Q: On this target, an exposed phenylalanine sits in a strand beside other aromatic side chains. It belongs to a cold shock family protein from Pseudomonadota, of a fold well known for binding nucleic acids through such a patch. The binder is a nanobody. Here are the two sequences, each numbered straight along its chain rather than by an antibody scheme.
Target: MTLGQSASHDYESPLRAAERQGRMAMPNGTVKWFNTTKGYGFIAPEGGGKDVFVHISAVEQAGLTGLSDDQKVTFDLIEGRDGRQMAGNLKPE
Starting binder: QVQLQESGGGLVQAGESLRLSCAASGGTSSIIFMGWFRQAPGKEREFVASILVDIGVTYAMDFVKGRFTISRDNSKNTLYLQMNSLKPEDTAVYYCAALVLRPGSRGLEEPLYWGQGTQVTVSS

Modelled complex:
């Protein structure tokens, strides 16, 4: 596979579909921490509010191998059950 | 309080398959993600695969991608790991883990809940 070309990346994952449904919500945030050995982390949204859970699948979908403490990102909010929110469509700033 | 119990480990030959199970009980509606980790003797515990409970999105590390498949039966609150094409380097204690996000929590203070582990030994 050459860099930037993959037929398997044309597949729309359930995470990507959920991100599309949550479009127009592109908050900025700062990574509080991300632990690749646990597969998740948290983002502090700019402007305050609750920290936003980010799963390693969203990091992979962004073409990244991890996130660094204090890294600036933009992201969509994806709503789960019981009003829980998580990050998707992650982009470094 | 969430309790996790793994089962399905054992001794197999290289190239064979095993299916691990992890039954979750106690406060399971608050679980946001579940995963499998493993620890070989003398090594750090390492992440293998996880599933986002609410939307069913899965992830597996590259060293097992294509060989291991994580899944969950929501009606039984049971997490599975199907391990195919096993190699001796897959030998480890396999742990089930769950992350709970309670109302009002900041996430930074929530530890993973762990099961007791199940031994997988793959001989050549």
């Amino acid at each position: 596979m050459t860099l930037g070309q993959s037929a398997s990346h044309d597949y729309e994952s359930p995470l990507r579909a959920a991100e599309r449904q949550g479009r127009m919500a592109m908050p900025n945030g700062t990574v509080k921490w991300f632990n690749t050995t646990k597969g998740y982390g948290f983002i502090a949204p700019e402007g305050g509010g609750k920290d936003v859970f980010v799963h390693i699948s969203a990091v992979e979908q962004a073409g990244l191998t991890g996130l660094s403490d204090d890294q600036k990102v933009t992201f969509d909010l994806i709503e789960g059950r019981d009003g829980r929110q998580m990050a998707g469509n992650l982009k470094p700033e | 309080q969430v309790q996790l119990q793994e089962s399905g480990g054992g001794l197999v030959q290289a190239g064979e398959s095993l299916r691990l199970s992890c039954a979750a009980s106690g406060g399971t509606s608050s679980i946001i993600f579940m995963g499998w980790f493993r620890q070989a003797p003398g090594k750090e515990r390492e992440f293998v695969a996880s599933i986002l409970v609410d939307i069913g999105v899965t992830y597996a590390m590259d060293f097992v991608k294509g060989r291991f498949t994580i899944s969950r039966d929501n009606s039984k609150n049971t997490l599975y790991l199907q391990m195919n094409s096993l190699k001796p380097e897959d030998t480890a204690v396999y742990y089930c883990a769950a992350l709970v996000l309670r109302p009002g929590s900041r996430g930074l203070e929530e530890p993973l809940y762990w099961g007791q582990g199940t031994q997988v030994t793959v001989s050549s």
What does the site look like?

A: The phenylalanine is target Phe53. Near it lie target Tyr40, Phe42 and His55, with Met86 and the positively charged Arg84 alongside. Lys32, Lys38 and Lys50 add more positive charge, while Glu60 supplies a negative spot on a helix. The binder covers this surface with its three CDR loops. Everything said here about structure and binding is computed, not measured, so whether any design truly binds is unknown.

Q: The first mutant carries two edits, Ile32 to Leu in CDR1 and Leu101 to Ile in CDR3. In the starting design, which is the first baseline, binder Ile32 rests against target Phe53 and binder Leu101 against target Phe42. Could this pair boost binding?

A: No, predicted binding stays about level, so the starting design remains the baseline. Leu32 still covers Phe53 and Ile101 still covers Phe42, with a new backbone hydrogen bond from residue 101 to target Arg84. Both edits trade one oily side chain for another of the same size, which probably explains the small effect.

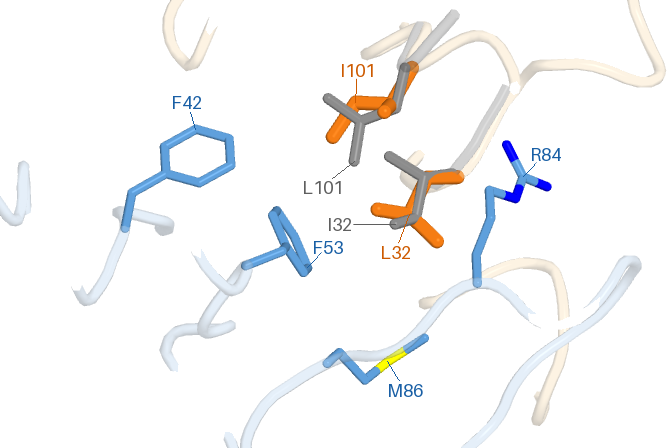
Ile32 to Leu and Leu101 to Ile near target Phe42, Phe53, Arg84 and Met86, with the old side chains in gray, the new ones in orange and the target's residues in blue. Here and below, any dashes link polar atoms that lie close in one sampled model; the text goes by what most predictions agree on, which may be fewer bonds.

Q: Take the same CDR1 position with a different edit, Ile32 to Met. The isoleucine touches target Phe53. Would ordering it give a better binder than the baseline?

A: Yes, a much better binder, by prediction, and this mutant becomes the baseline. Met32 keeps Phe53 and also reaches target Arg84. The likely reason is that methionine's longer, unbranched chain covers more of the surface. Nearby, Leu101 now touches Phe53 as well as Phe42, and Leu52 touches Met86.

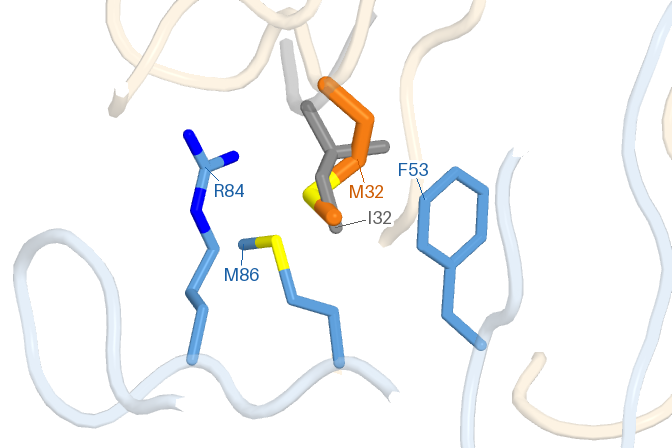
Ile32 to Met beside target Phe53, Arg84 and Met86.

Q: Next is Leu101 to Lys, in CDR3. In the current baseline, Leu101 lies against target Phe42 and Phe53. Is this mutant a gain or a loss for binding?

A: Seemingly a loss, and a large one in the predictions. The baseline stays. The model doesn't settle on a placement for the mutant that can be trusted, so there are no new contacts to read. A plausible reason is that lysine puts a positive charge where an oily side chain had covered two phenylalanines.

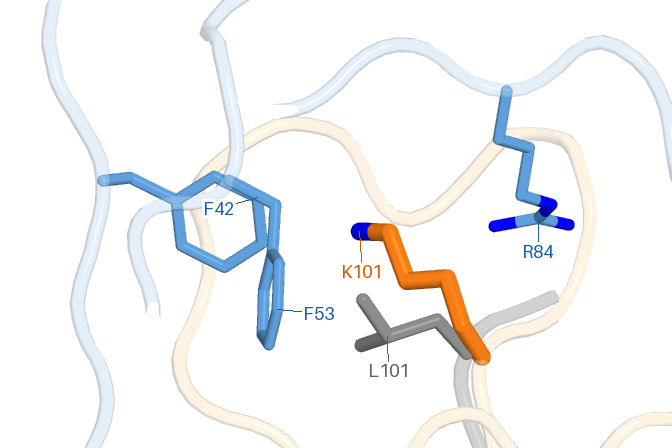
Leu101 to Lys near target Phe42, Phe53 and Arg84.

Q: Two CDR2 edits come together now, Ser50 to Gly and Val57 to Pro. Ser50 hydrogen-bonds to target His55, while Val57 only grazes target Ser57 and Gln61. Should this pair be avoided?

A: Yes, predicted binding drops sharply, and the baseline is kept. No reliable pose emerges. Glycine has no side chain with which to bond to His55, which may contribute, but proline also stiffens the loop, and the pair can't show which edit matters more.

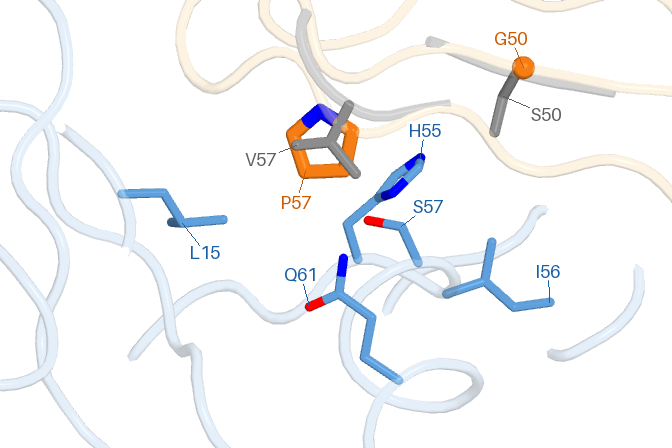
Ser50 to Gly and Val57 to Pro, laid onto the earlier design's pose, near target His55, Ser57 and Gln61.

Q: Asp54, also in CDR2, forms salt bridges with target Arg81 and Arg84, rests on Gly80 and Arg81, and hydrogen-bonds to the backbone of Arg81. The edit is Asp54 to Glu, which keeps the charge. Could it boost binding?

A: No, the prediction is for much weaker binding, and the baseline doesn't change. Glu54 holds on to Arg81 but loses the salt bridge with Arg84. Glutamate is one carbon longer, so the likely reading is that the right charge at the wrong length doesn't serve both arginines.

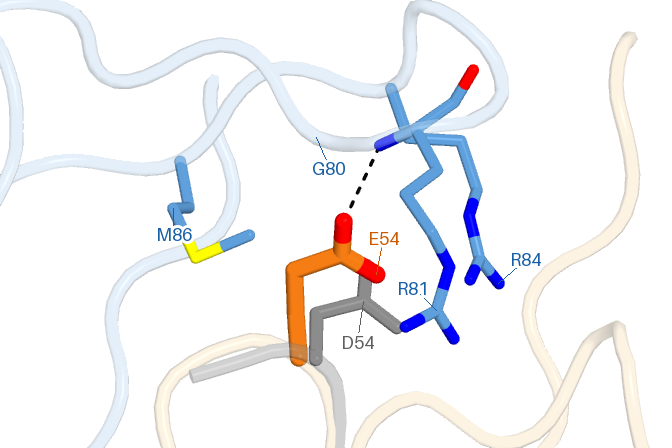
Asp54 to Glu near target Gly80, Arg81 and Arg84.

Q: This mutant joins Phe33 to Leu in CDR1 with Arg106 to Asn in CDR3. Phe33 lies against target Tyr40, Phe53 and His55. Arg106 has only slight contact with target Lys50 and Asp51. Would it be a better binder than the baseline?

A: Yes, a better binder, by prediction, and both edits are carried forward. Leu33 keeps Tyr40 and His55 but gives up Phe53. Asn106 sits closer to Lys50 and Asp51, bonds to the backbone of Asp51, and gains a backbone hydrogen bond to target Lys32. Removing a positive charge near two lysines may help, though the pair leaves each edit's share unknown.

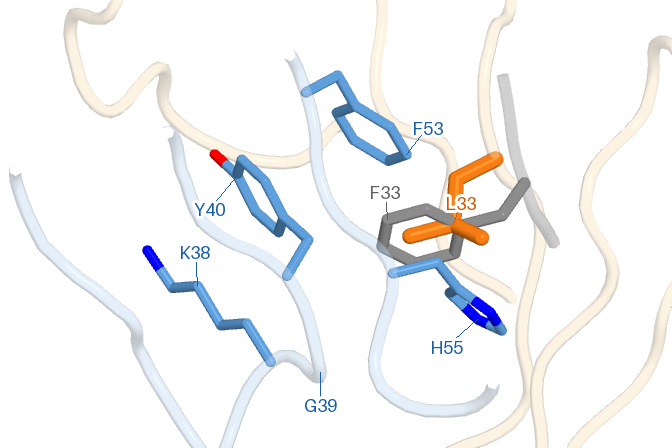
Phe33 to Leu near target Tyr40, Phe53 and His55.

Q: Now Leu52 to Asp, in CDR2. Leu52 covers target Phe53, His55 and Met86. Is it a gain or a loss?

A: Seemingly a loss, and a plain one in the predictions, so the baseline holds. Asp52 only brushes those three residues. Leu33 picks up Phe53, and Val57 touches Ser57, but that doesn't make up the difference in the prediction. A charged side chain is probably a poor partner for this largely oily patch.

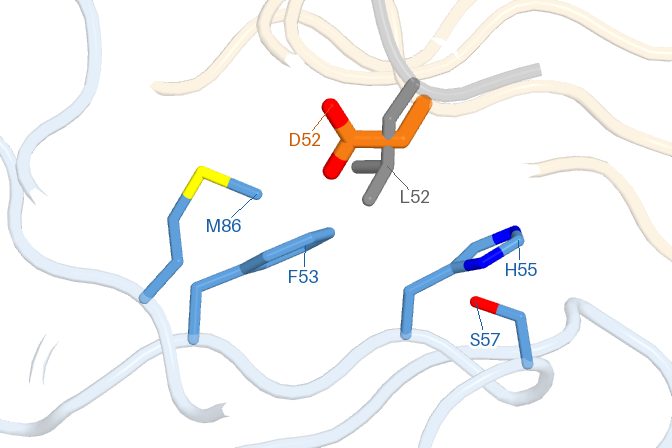
Leu52 to Asp near target Phe53, His55 and Met86.

Q: The next pair is Ile55 to Met in CDR2 and Glu109 to Phe in CDR3. Ile55 touches target Met86. Glu109 rests on target Trp33, hydrogen-bonds to Asn35 and forms a salt bridge with Lys38. Should these edits be avoided?

A: Yes, as a pair: binding is expected to fall steeply, and the baseline remains. The modelled pose can't be relied on. Phenylalanine can't replace glutamate's salt bridge with Lys38, which may be part of the cost, but the two edits aren't separated here.

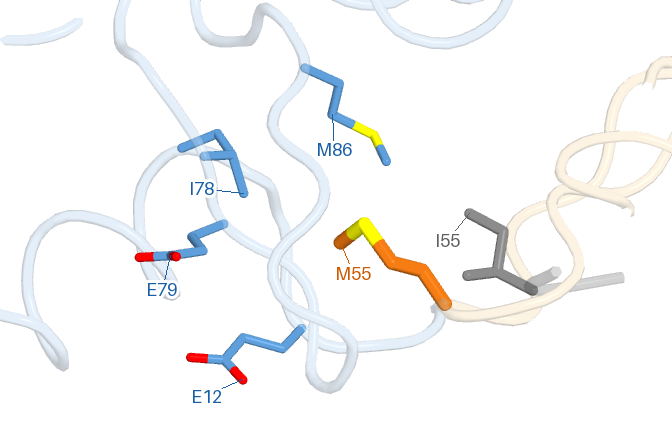
Ile55 to Met near target Ile78, Glu79 and Met86.

Q: Ser30 to Asp in CDR1 comes with Leu52 to Ile in CDR2. Ser30 makes a backbone hydrogen bond to target Arg84, and Leu52 covers target Phe53, His55 and Met86. Could this pair boost binding?

A: Yes, predicted binding improves, and the mutant becomes the baseline. Asp30 keeps the backbone bond to Arg84. Ile52 keeps His55 and Met86 but lets go of Phe53. The contact list alone doesn't account for the gain. A negative charge near Arg84 is one possible contributor, but credit can't be divided between the edits.

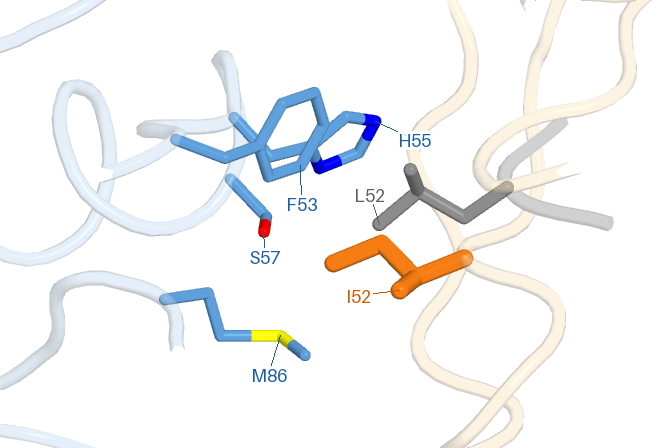
Leu52 to Ile near target Phe53, His55 and Met86.

Q: Here Ser29 to Lys in CDR1 is combined with Ile55 to Asn in CDR2. Ser29 barely meets target Arg84, and Ile55 lies on target Met86. Would this be a better binder than the baseline?

A: No, an equivalent binder, by prediction, so the baseline is unchanged. Lys29 makes a backbone hydrogen bond to target Arg81, while Asn55 has only a faint contact with Met86. Both side chains sit where little seems to depend on them, at least for these replacements.

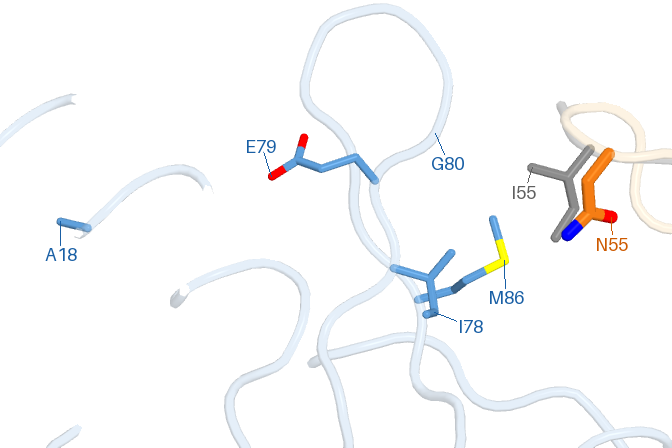
Ile55 to Asn near target Ile78, Gly80 and Met86.

Q: Two more CDR2 edits arrive together, Ser50 to Tyr and Ile55 to Arg. Ser50 hydrogen-bonds to target His55, and Ile55 rests on Met86. Gain or loss?

A: Seemingly a loss, and a large one in the computed ranking. The baseline stands. The model can't place this mutant with confidence. Tyrosine is far bulkier than serine, so crowding at position 50 is a reasonable suspicion, but the added arginine could also be to blame.

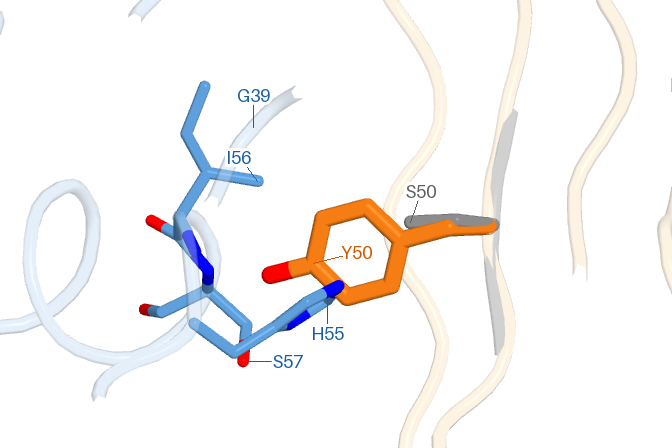
Ser50 to Tyr, laid onto the earlier design's pose, near target His55, Ile56 and Ser57.

Q: Consider Tyr59 to Arg in CDR2 with Leu108 to Tyr in CDR3. Tyr59 lies across target Ile56, Ser57 and Glu60, while Leu108 has marginal contact with target Lys32 and Trp33. Should the pair be avoided?

A: Yes, predicted binding drops heavily, and the baseline is retained. Arg59 gains a salt bridge with Glu60, but binder Lys65 loses its own, so one charge pair seems merely to replace another. The aromatic ring over the helix is gone too. Tyr108 still makes only light contact, now with Trp33 and Phe42.

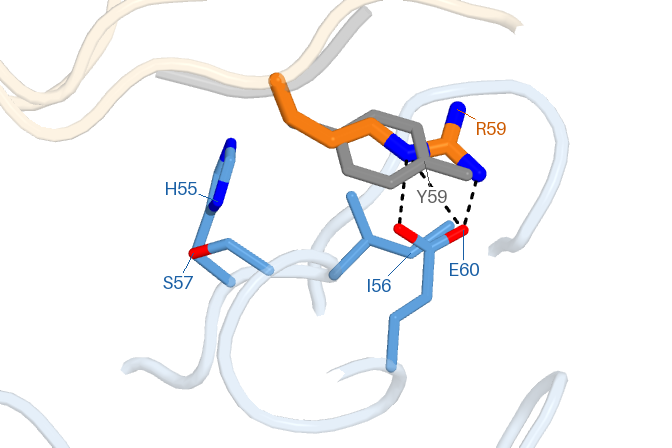
Tyr59 to Arg near target Ile56, Ser57 and Glu60.

Q: Another pair: Met32 to Ile in CDR1 and Asp54 to Val in CDR2. Met32 touches target Phe53, Arg84 and Met86. Asp54 rests on Gly80 and holds a salt bridge with Arg84. Could this boost binding?

A: No, binding is predicted to weaken greatly, and the baseline stays. Ile32 keeps only Phe53, and Val54 shifts to target Asp82. Valine carries no charge, so the salt bridge is lost. That probably hurts, as may the shorter reach at position 32, but their shares can't be told apart.

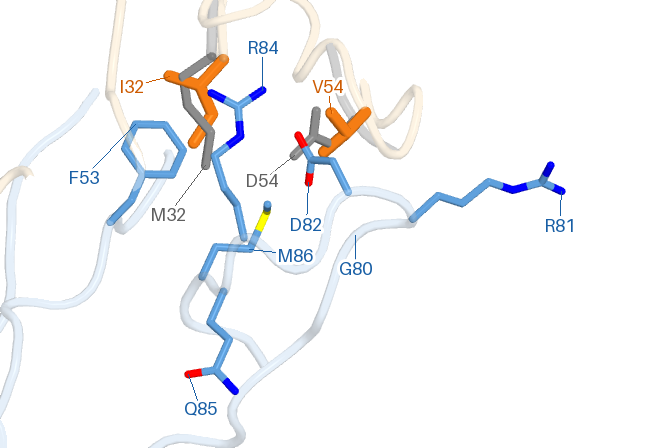
Met32 to Ile and Asp54 to Val near target Phe53, Gly80, Asp82, Arg84 and Met86.

Q: What about Ile55 to Pro in CDR2 with Leu112 to Ala in CDR3? Ile55 touches target Met86, and Leu112 covers target Lys38. Is the result a better binder?

A: No, a far worse binder, by prediction, so nothing is carried forward. Pro55 still touches Met86, but Ala112, with its much smaller side chain, has no lasting contact with the target. Asp54 also loses its salt bridge with Arg84. Either edit could be behind the drop.

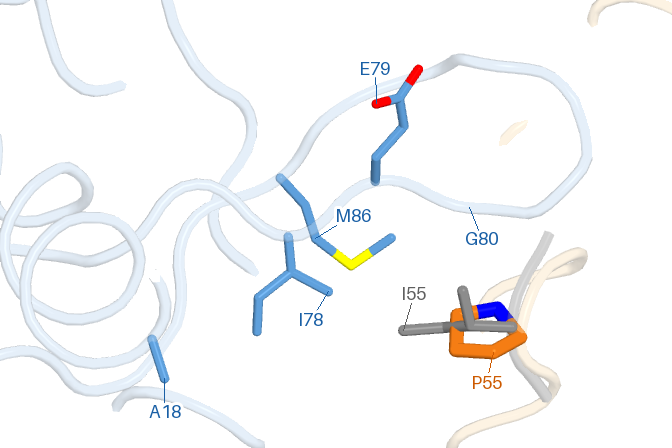
Ile55 to Pro near target Ile78, Gly80 and Met86.

Q: Ile55 to Lys and Val57 to Phe, both in CDR2, come next. Ile55 lies on target Met86, and Val57 just grazes target Ser57. Gain or loss?

A: Seemingly a loss, predicted to be plain rather than large, and the baseline is kept. Phe57 actually gains wide contact, with target Glu12, Ser13, Pro14, Ile78 and Met86. Lys55 still touches Met86 but lies near target Arg20, and that like charge may count against it. The added contacts evidently don't guarantee a better prediction.

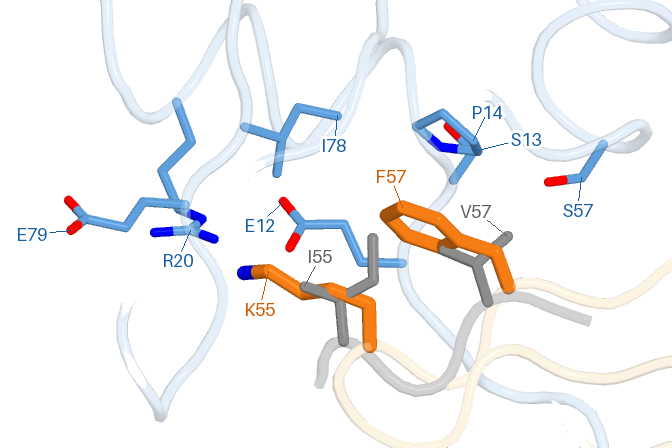
Ile55 to Lys and Val57 to Phe near target Glu12, Pro14, Arg20 and Ile78.

Q: Now Ile55 to Asn on its own. Ile55 covers target Met86 in the baseline. Should it be avoided?

A: Not necessarily; it's predicted to be neutral, and the baseline doesn't move. Asn55 barely reaches Met86, while Leu112 gains a touch on target Tyr40. The contact between Ile55 and Met86 therefore seems to carry little weight. With this edit level alone and also level alongside Ser29 to Lys, the lysine looks close to neutral as well.

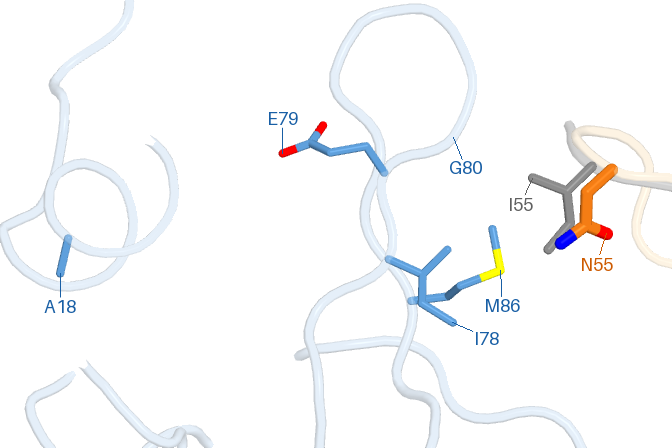
Ile55 to Asn, as a single edit, near target Ile78, Gly80 and Met86.

Q: This mutant pairs Val53 to His with Ile55 to Tyr, both in CDR2. Val53 is only marginally in touch with target Arg81, and Ile55 rests on Met86. Could it boost binding?

A: No, a large drop in binding is predicted, and the baseline survives. Tyr55 spreads over target Ile78, Glu79, Gly80 and Met86 and bonds to the backbone of Gly80 and Arg84, while His53 finds no stable contact. Met32 loses Met86, and Asp54 loses Gly80. The contacts don't settle why the drop is so large.

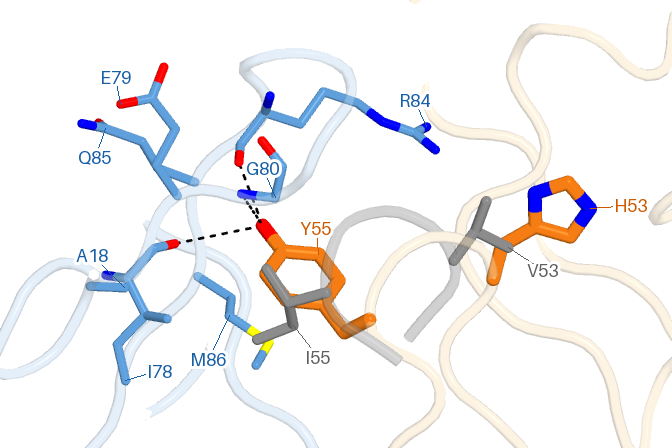
Val53 to His and Ile55 to Tyr near target Ile78, Gly80, Arg84 and Met86.

Q: Which design stands as the overall best?

A: It's the mutant that brought in Ser30 to Asp and Leu52 to Ile, on top of Ile32 to Met, Phe33 to Leu and Arg106 to Asn. It is predicted to be far better than the starting design, with a confidently modelled interface.
Final binder: QVQLQESGGGLVQAGESLRLSCAASGGTSDIMLMGWFRQAPGKEREFVASIIVDIGVTYAMDFVKGRFTISRDNSKNTLYLQMNSLKPEDTAVYYCAALVLRPGSNGLEEPLYWGQGTQVTVSS

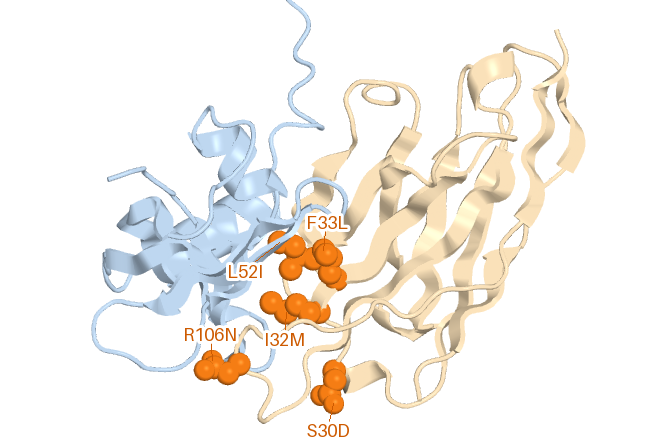
The whole final complex, with the target in pale blue, the binder in pale orange and the side chains that differ from the start as orange spheres.

Q: So what does this target want from a binder?

A: The predictions favor an oily centre with well-placed charge around it. At position 32, a long, flexible methionine over Phe53 and Arg84 is the clearest predicted gain. Position 101 favors an oily side chain against Phe42: isoleucine appears tolerable, but lysine is costly. Position 52 also favors an oily residue near His55 and Met86, and aspartate does worse there.

Position 54 favors aspartate to pair with Arg84. Glutamate alone is much worse, and valine appears only in a losing pair. Leucine at 33, asparagine at 106 and aspartate at 30 belong to the best design, but each arrived with another edit, so their separate value is open.

Some advice is more tentative. Keeping Ser50 by His55, Tyr59 over the Glu60 helix, Glu109 by Lys38 and Leu112 on Lys38 looks prudent, since changes there occur only in losing pairs. Position 55 accepts asparagine, but methionine, arginine, proline, lysine and tyrosine all sit in losing pairs, so none is cleanly judged. Above all, the predictions favor keeping charge out of the oily centre and keeping the partner of Arg84, and they warn against assuming that more contacts mean better binding.